The starting design is a 66-residue, three-helix minibinder against a regulatory GntR family protein from Kribbella. All structures and binding changes described here are computational predictions, not observations.

Target sequence: MQVEINDPRPPYAQVADGLRRAIQTGELAAGTKLPSGRELAKQWGVALMTLQKAIDQLRDEGLVYTQRGRGVFVASSDSRPPIDDLTALRETVEELRHRLEVVEERLRTGDGTST

Starting design: SRERREFRERVEELLEEIEDEEYKRYARQQFEEGLEFFEEDEFPELYEELAEHVRRRERERRRRRR

The two are predicted to dock like this:
């Protein structure tokens, strides 16, 4: 697998997407260890630091966890937060967009320019 | 472990060459996270990647100053 400079997705996002899919389809079963960083870097044609960013994203999503010196493991469904994945995310994004709009309106009315 | 501590110390020596404090903090964080994600026999490769990235960025920074 190779990352292309003309691809609009960053290399780490492409790797994260592939690993997420493997977890969701069960190719990487809950509680199992991911392939080593060396193996994944070779498979994807990316640096270890790129893999690190992809794995960090998956950890933020609750799909994997780390054990110091032992690697990265697929999180079990029992330890995942109970969420409606896309629906909850969309609602959160909509709330953040609304709150940002309010802040921008306050800045437009000059709150940020007065002393 | 002692190997983890020794690699951390080696990385700190590399980071001392970085003048940009923001980049130094970023590089240090990347290495520390790598220690959490990777196995000990992968630390030399992680170090070499970090060192290459640091050296390349420092060369480019010095060229711009001149």

The binder meets the target mainly through helices 2 and 3 and the loop between them. Helix 2 lies along the target helix carrying Q52, I55, D56 and R59. Helix 3 faces the beginnings of two target helices, one at G37 and R38, the other at L48 and M49. Each variant is compared with the baseline, the best design so far.

## Variant 1: G34E/E42L

Binder G34 hydrogen-bonds through its backbone to target Q52, while binder E42 rests against target G37 and R38 and bonds to their backbone. The G34E/E42L form is predicted to grip the target far less tightly.

No reliable bound structure emerges. Leucine cannot accept the hydrogen bonds, and a glutamate at 34 may crowd the interface, so either swap could be responsible. The starting design remains the baseline.

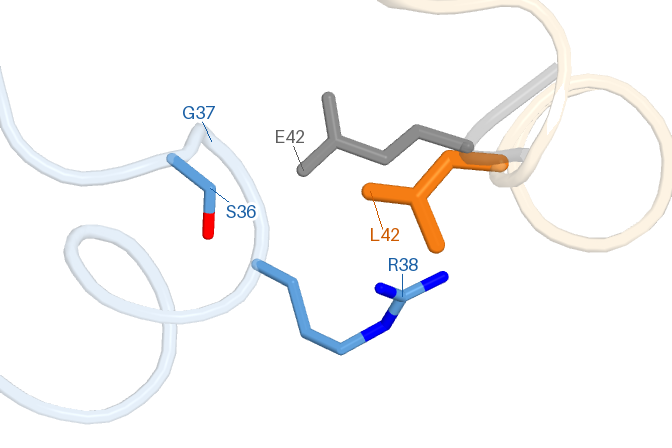
E42L is overlaid on the baseline pose near target S36, G37 and R38, with the old side chain gray, the new one orange and target residues blue. Here and below, any dashes link polar atoms that lie close in one sampled model; the text follows the consensus of the predictions, so the two can differ.

## Variant 2: E33S/F37I

In helix 2, E33 sits near the like-charged target D56, and F37 lies against target Q52, I55, D56, R59 and T66. Modeling suggests that, upon E33S/F37I, the binder gains affinity.

S33 now hydrogen-bonds to target D56, while I37 covers a smaller patch, target Q52 and I55. Trading repulsion for a hydrogen bond is a plausible reason, though neither swap is tested alone. Both enter the baseline.

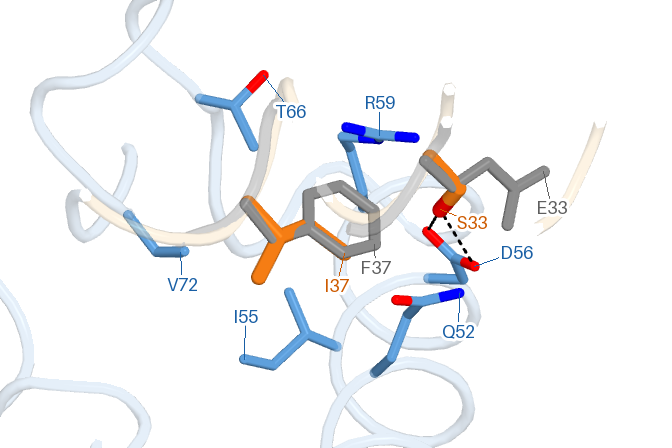
F37I and E33S are shown with target Q52, I55, D56 and R59.

## Variant 3: E45R/E49K

In helix 3, E45 forms a salt bridge with target R38. E49 nestles against target A47, L48 and M49, hydrogen-bonding to the backbone of the latter two. The change is E45R/E49K, and the predicted hold is far looser.

The binder cannot be placed with confidence. The start of a helix exposes backbone NH groups that suit a carboxylate, so lysine probably fits poorly, and R45 may repel target R38. Neither swap is kept.

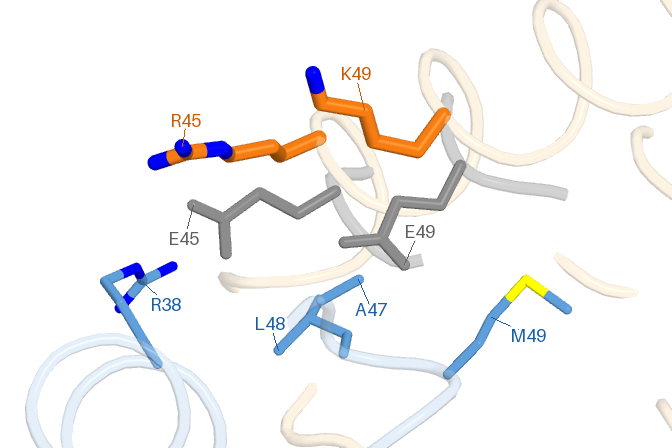
E49K and E45R are overlaid on the baseline pose near target R38, A47, L48 and M49.

## Variant 4: E36Q/H53S

In this baseline, E36 in helix 2 pairs with target R59, and H53 in helix 3 only grazes target M49. Predicted binding, given E36Q/H53S, stays about level.

Q36 hydrogen-bonds to the same arginine, and S53 remains a marginal contact. A neutral polar group can apparently stand in for the salt bridge. The baseline is unchanged.

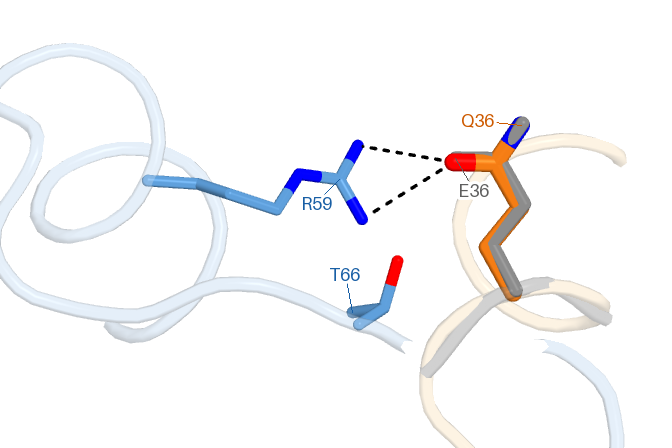
E36Q is shown with target R59 and T66.

## Variant 5: F38Q/E49M

F38, in the binder's loop, fits against target G37, L48 and Q52, while binder E49 holds the backbone of target L48 and M49. For binding, F38Q/E49M is computed to be strongly unfavorable.

The model finds no convincing complex. Glutamine gives up the aromatic surface and methionine the carboxylate, and either loss could explain the result. Both swaps are dropped.

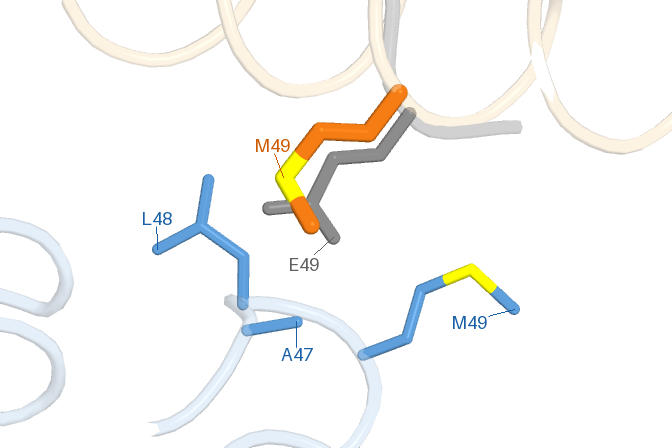
E49M is overlaid on the baseline pose near target A47, L48 and M49.

## Variant 6: F38Y/E40N/E45A

Binder F38 contacts target G37, L48 and Q52. In helix 3, E40 has no consistent partner and E45 pairs with target R38. The F38Y/E40N/E45A form is predicted to grip about as tightly as the baseline.

Y38 keeps the ring's contacts and adds hydrogen bonds to the backbone of target L48 and Q52. N40 brushes target G69, and A45 brushes target L48. Elsewhere, binder Q30 gains contact with target M49, and G34 loses its bond to target Q52. Gains may offset losses, including the lost salt bridge. The baseline stands.

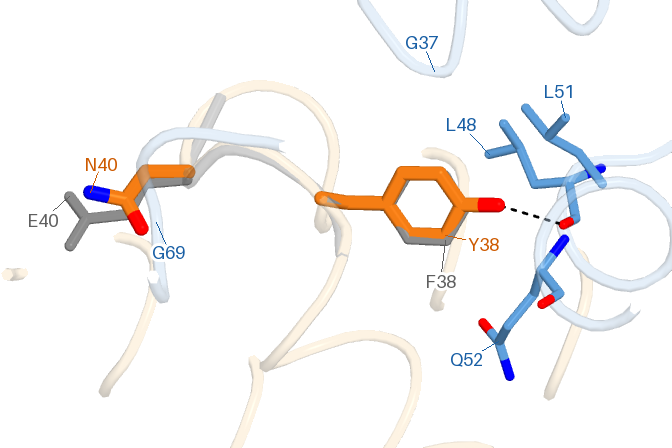
F38Y and E40N are shown with target G37, L48, Q52 and G69.

## Variant 7: Q30F/G34A/L46Y

Binder Q30 and G34 both hydrogen-bond to target Q52, while L46 in helix 3 scarcely reaches target L48 and Q52. Modeling suggests that, upon Q30F/G34A/L46Y, the binder gains affinity.

F30 spreads over target M49, Q52 and K53, retaining a backbone bond to Q52. Y46 presses against target L48, M49 and Q52 and hydrogen-bonds to that glutamine, which A34 merely skims. Binder S33, E36 and I37 pick up target R59, T66 and V72 respectively, though I37 leaves target Q52. The larger rings probably fill spare space, but the contributions cannot be separated. All three swaps carry forward.

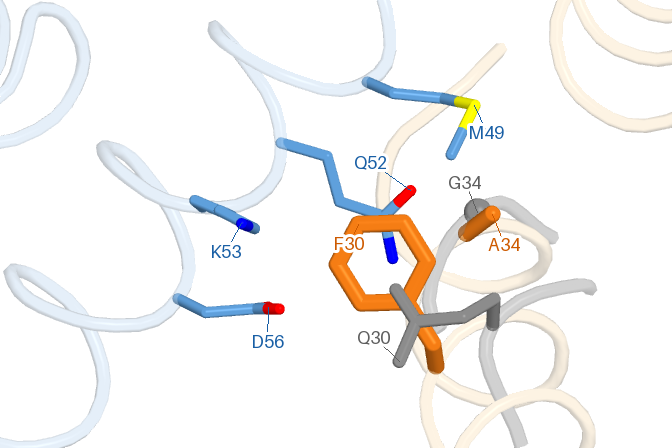
Q30F and G34A are shown with target M49, Q52, K53 and D56.

## Variant 8: F38L/E39M/E42Y

Binder F38 lies against target G37, L48 and Q52, its loop neighbor E39 forms a salt bridge with target K33, and E42 bonds to the backbone of target G37 and R38. The change is F38L/E39M/E42Y, and the modeled hold is much looser.

No dependable pose results. A ring and two acids disappear together, probably stripping this stretch of both packing and polar anchors. The baseline stays.

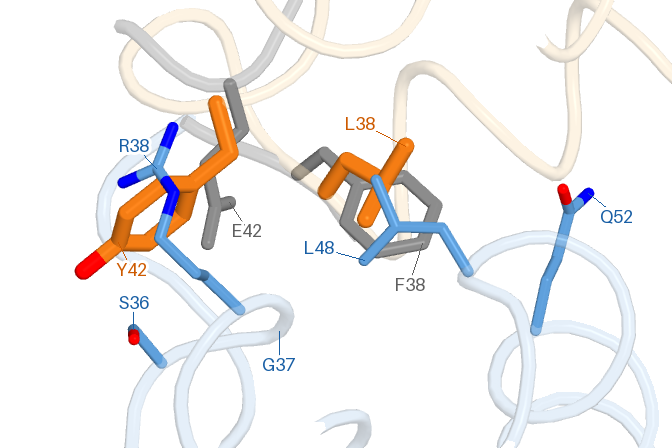
E42Y and F38L are overlaid on the baseline pose near target G37, R38, L48 and Q52.

## Variant 9: E36K/H53S

Binder E36 now rests on target T66, and H53 on target M49. Predicted binding, given E36K/H53S, drops sharply.

The bound arrangement becomes uncertain. Since E36Q/H53S is tolerated in variant 4, a positive charge near target R59 is the likelier cause. However, H53 makes closer contact in this baseline, so its loss may also matter. Neither swap is retained.

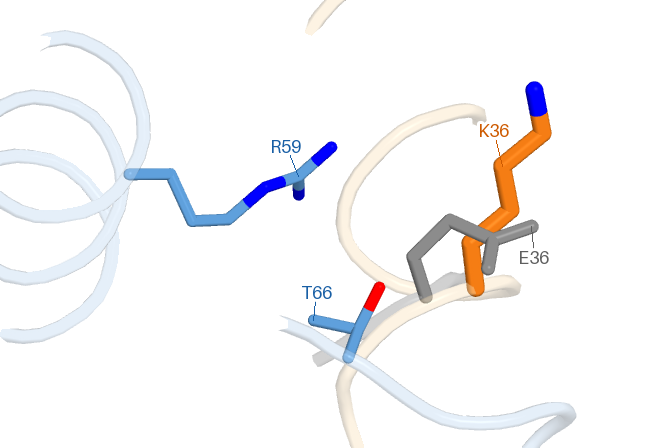
E36K is overlaid on the baseline pose near target R59 and T66.

## Variant 10: F38A/E42P

Binder F38 covers target G37, L48 and Q52, beside the bonds from E42 to the backbone of target G37 and R38. For binding, F38A/E42P is predicted to be highly unfavorable.

The model cannot settle on a complex. Alanine probably leaves a cavity, while proline removes the carboxylate and may distort helix 3. The baseline is unchanged.

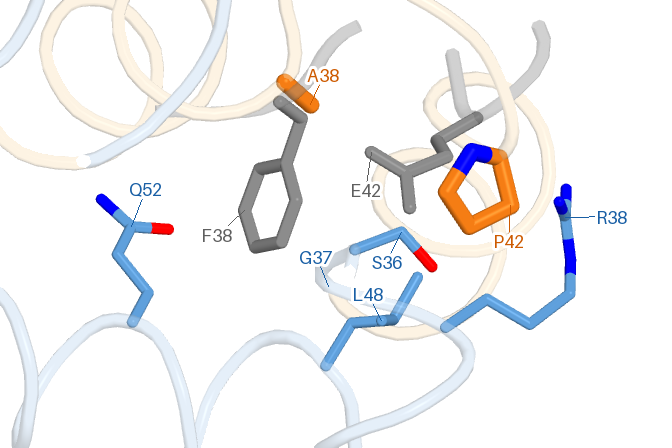
E42P and F38A are overlaid on the baseline pose near target G37, R38, L48 and Q52.

## Variant 11: D41E/E49L

Early in helix 3, D41 hydrogen-bonds through its backbone to target R38. Further along, E49 caps the target helix at L48 and M49. The D41E/E49L form is expected to grip far less tightly.

E41 makes no lasting contact, and L49 keeps only its packing against target M49. The lost backbone hydrogen bonds probably matter most, as a nonpolar side chain cannot replace them, but D41E may contribute. Both swaps are discarded.

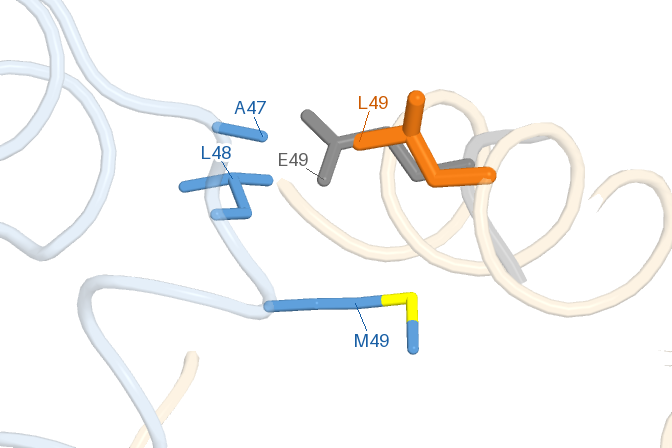
E49L is shown with target A47, L48 and M49.

## Variant 12: E42D/H53V

Binder E42 caps the target helix at G37 and R38, and H53 leans on target M49. Modeling suggests that, upon E42D/H53V, the binder gains affinity.

D42 and V53 keep the same partners, and binder E39 gains contact with target G71. These contacts do little to explain the gain. The shorter acid may have less flexibility to lose on binding, or valine may better suit the methionine. Both swaps join the baseline.

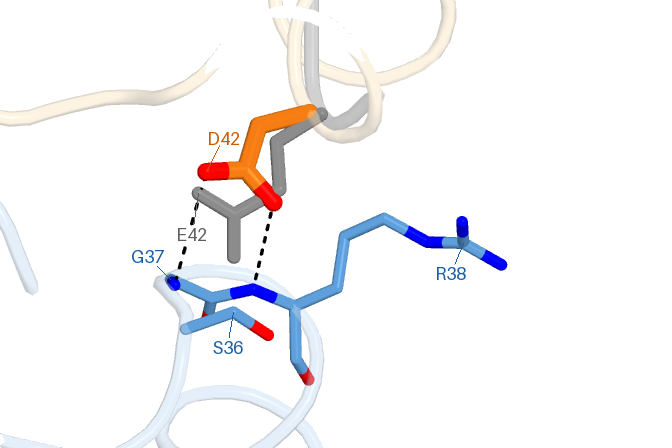
E42D is shown near target S36, G37 and R38, with the earlier binder overlaid on the variant's pose.

## Variant 13: R2L/D42N

R2 in helix 1 has no regular contact with the target, while binder D42 bonds to the backbone of target G37 and R38. The change is R2L/D42N, and the predicted hold is far looser.

No trustworthy bound structure appears. With position 2 off the interface, D42N is the likelier cause. Asparagine has nearly the shape of aspartate, which suggests that this site needs the negative charge itself. The baseline stands.

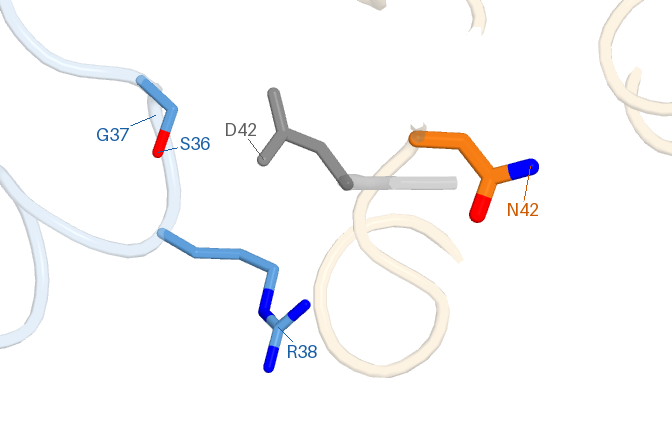
D42N is overlaid on the baseline pose near target S36, G37 and R38.

## Variant 14: R4Q/R10K/V53F

In helix 1, R4 lies near the like-charged target R68, and R10 has no stable target partner. Binder V53 contacts target M49. Computed binding, given R4Q/R10K/V53F, drops.

Q4 settles against target R68, which also gains a salt bridge to binder E36, and I37 regains target Q52. K10 stays free, and F53 still meets target M49. The contacts do not explain the loss, though phenylalanine may be too bulky here. None of the swaps is kept.

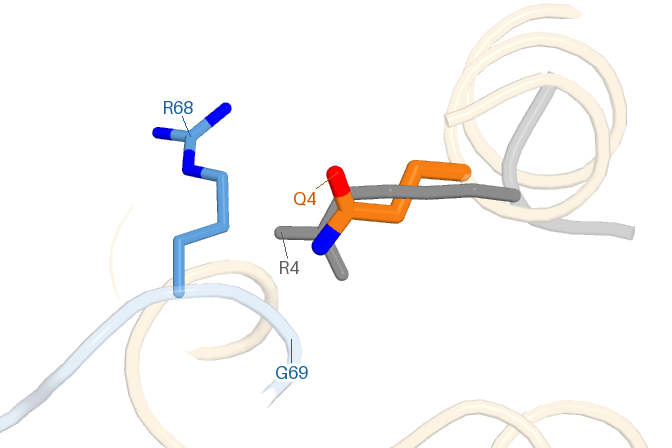
R4Q is shown with target R68 and G69.

## Variant 15: Y23F/D41E/Y47M

Y23 in helix 2 and Y47 in helix 3 make no sustained target contact, while the backbone of binder D41 bonds to target R38. For binding, Y23F/D41E/Y47M is predicted to be unfavorable.

E41 gains a hydrogen bond to target S36 and a salt bridge with target R38, while F23 and M47 stay off the interface. The cost may lie in the lost backbone bond, also missing in variant 11, or in the binder's own packing. The baseline remains.

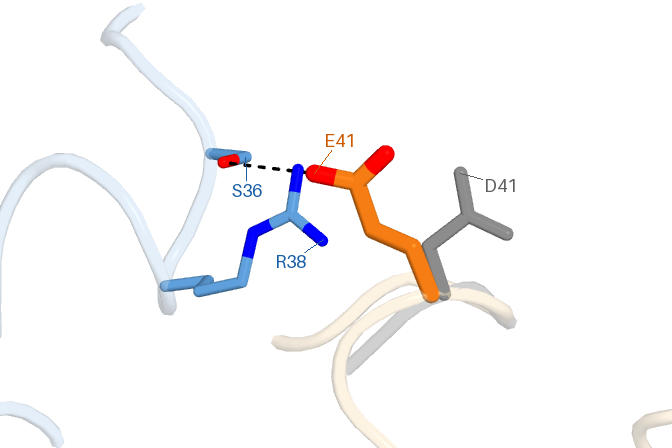
D41E is shown with target S36 and R38.

## Variant 16: F43L/L50F

In helix 3, F43 has no persistent target contact, and L50 sits against target M49. The F43L/L50F form is predicted to grip less tightly.

L43 stays off the interface and F50 keeps the methionine contact. Target R38 trades its salt bridge with binder E45 for one with D42, and binder E39 loses target G71. Altered bulk may shift helix 3, though the cause is unclear. Neither swap is adopted.

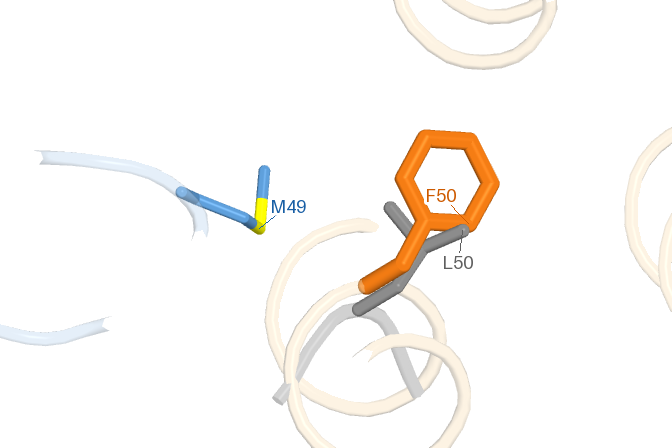
L50F is shown with target M49.

## What this target wants

The best design is variant 12, which carries Q30F/E33S/G34A/F37I/E42D/L46Y/H53V. It is predicted to bind far better than the start, with a confidently modeled interface.

Final design: SRERREFRERVEELLEEIEDEEYKRYARQFFESALEIFEEDDFPEYYEELAEVVRRRERERRRRRR

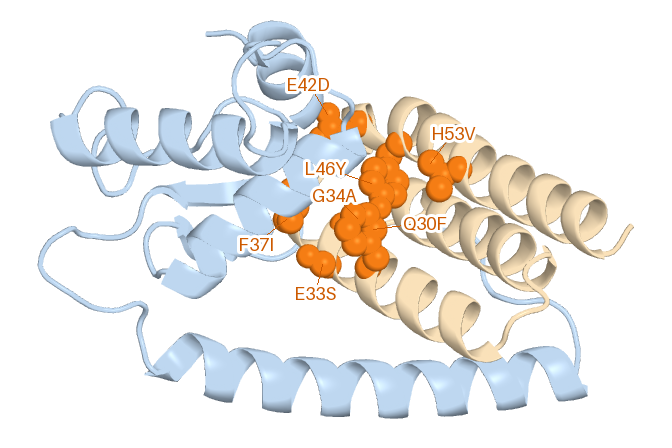
The whole final complex shows the target in pale blue and the binder in pale orange, with side chains that differ from the start as orange spheres.

The predictions favor acids at binder positions 42 and 49, where they cap the target helices beginning at G37 and L48. Aspartate or glutamate serves at 42, and glutamate at 49. Every variant lacking either acid fares far worse, although each carries other swaps too. Position 38 appears to need an aromatic ring, either phenylalanine or tyrosine.

Around these anchors, the models favor nonpolar cover for target M49, supplied by binder F30, Y46, L50 and V53, with the tyrosine also bonding to target Q52. Binder I37 covers target I55 and V72, and a small polar residue at 33 suits target D56. Acids at 36, 39 and 45 complement target R59, K33 and R38, though those at 36 and 45 seem replaceable.

The predictions argue against neutralizing either capping acid, removing the ring at 38, or placing positive charge at 36, 45 or 49. Variants with phenylalanine at 50 or 53, or glutamate at 41, also lose predicted affinity, even when they add contacts.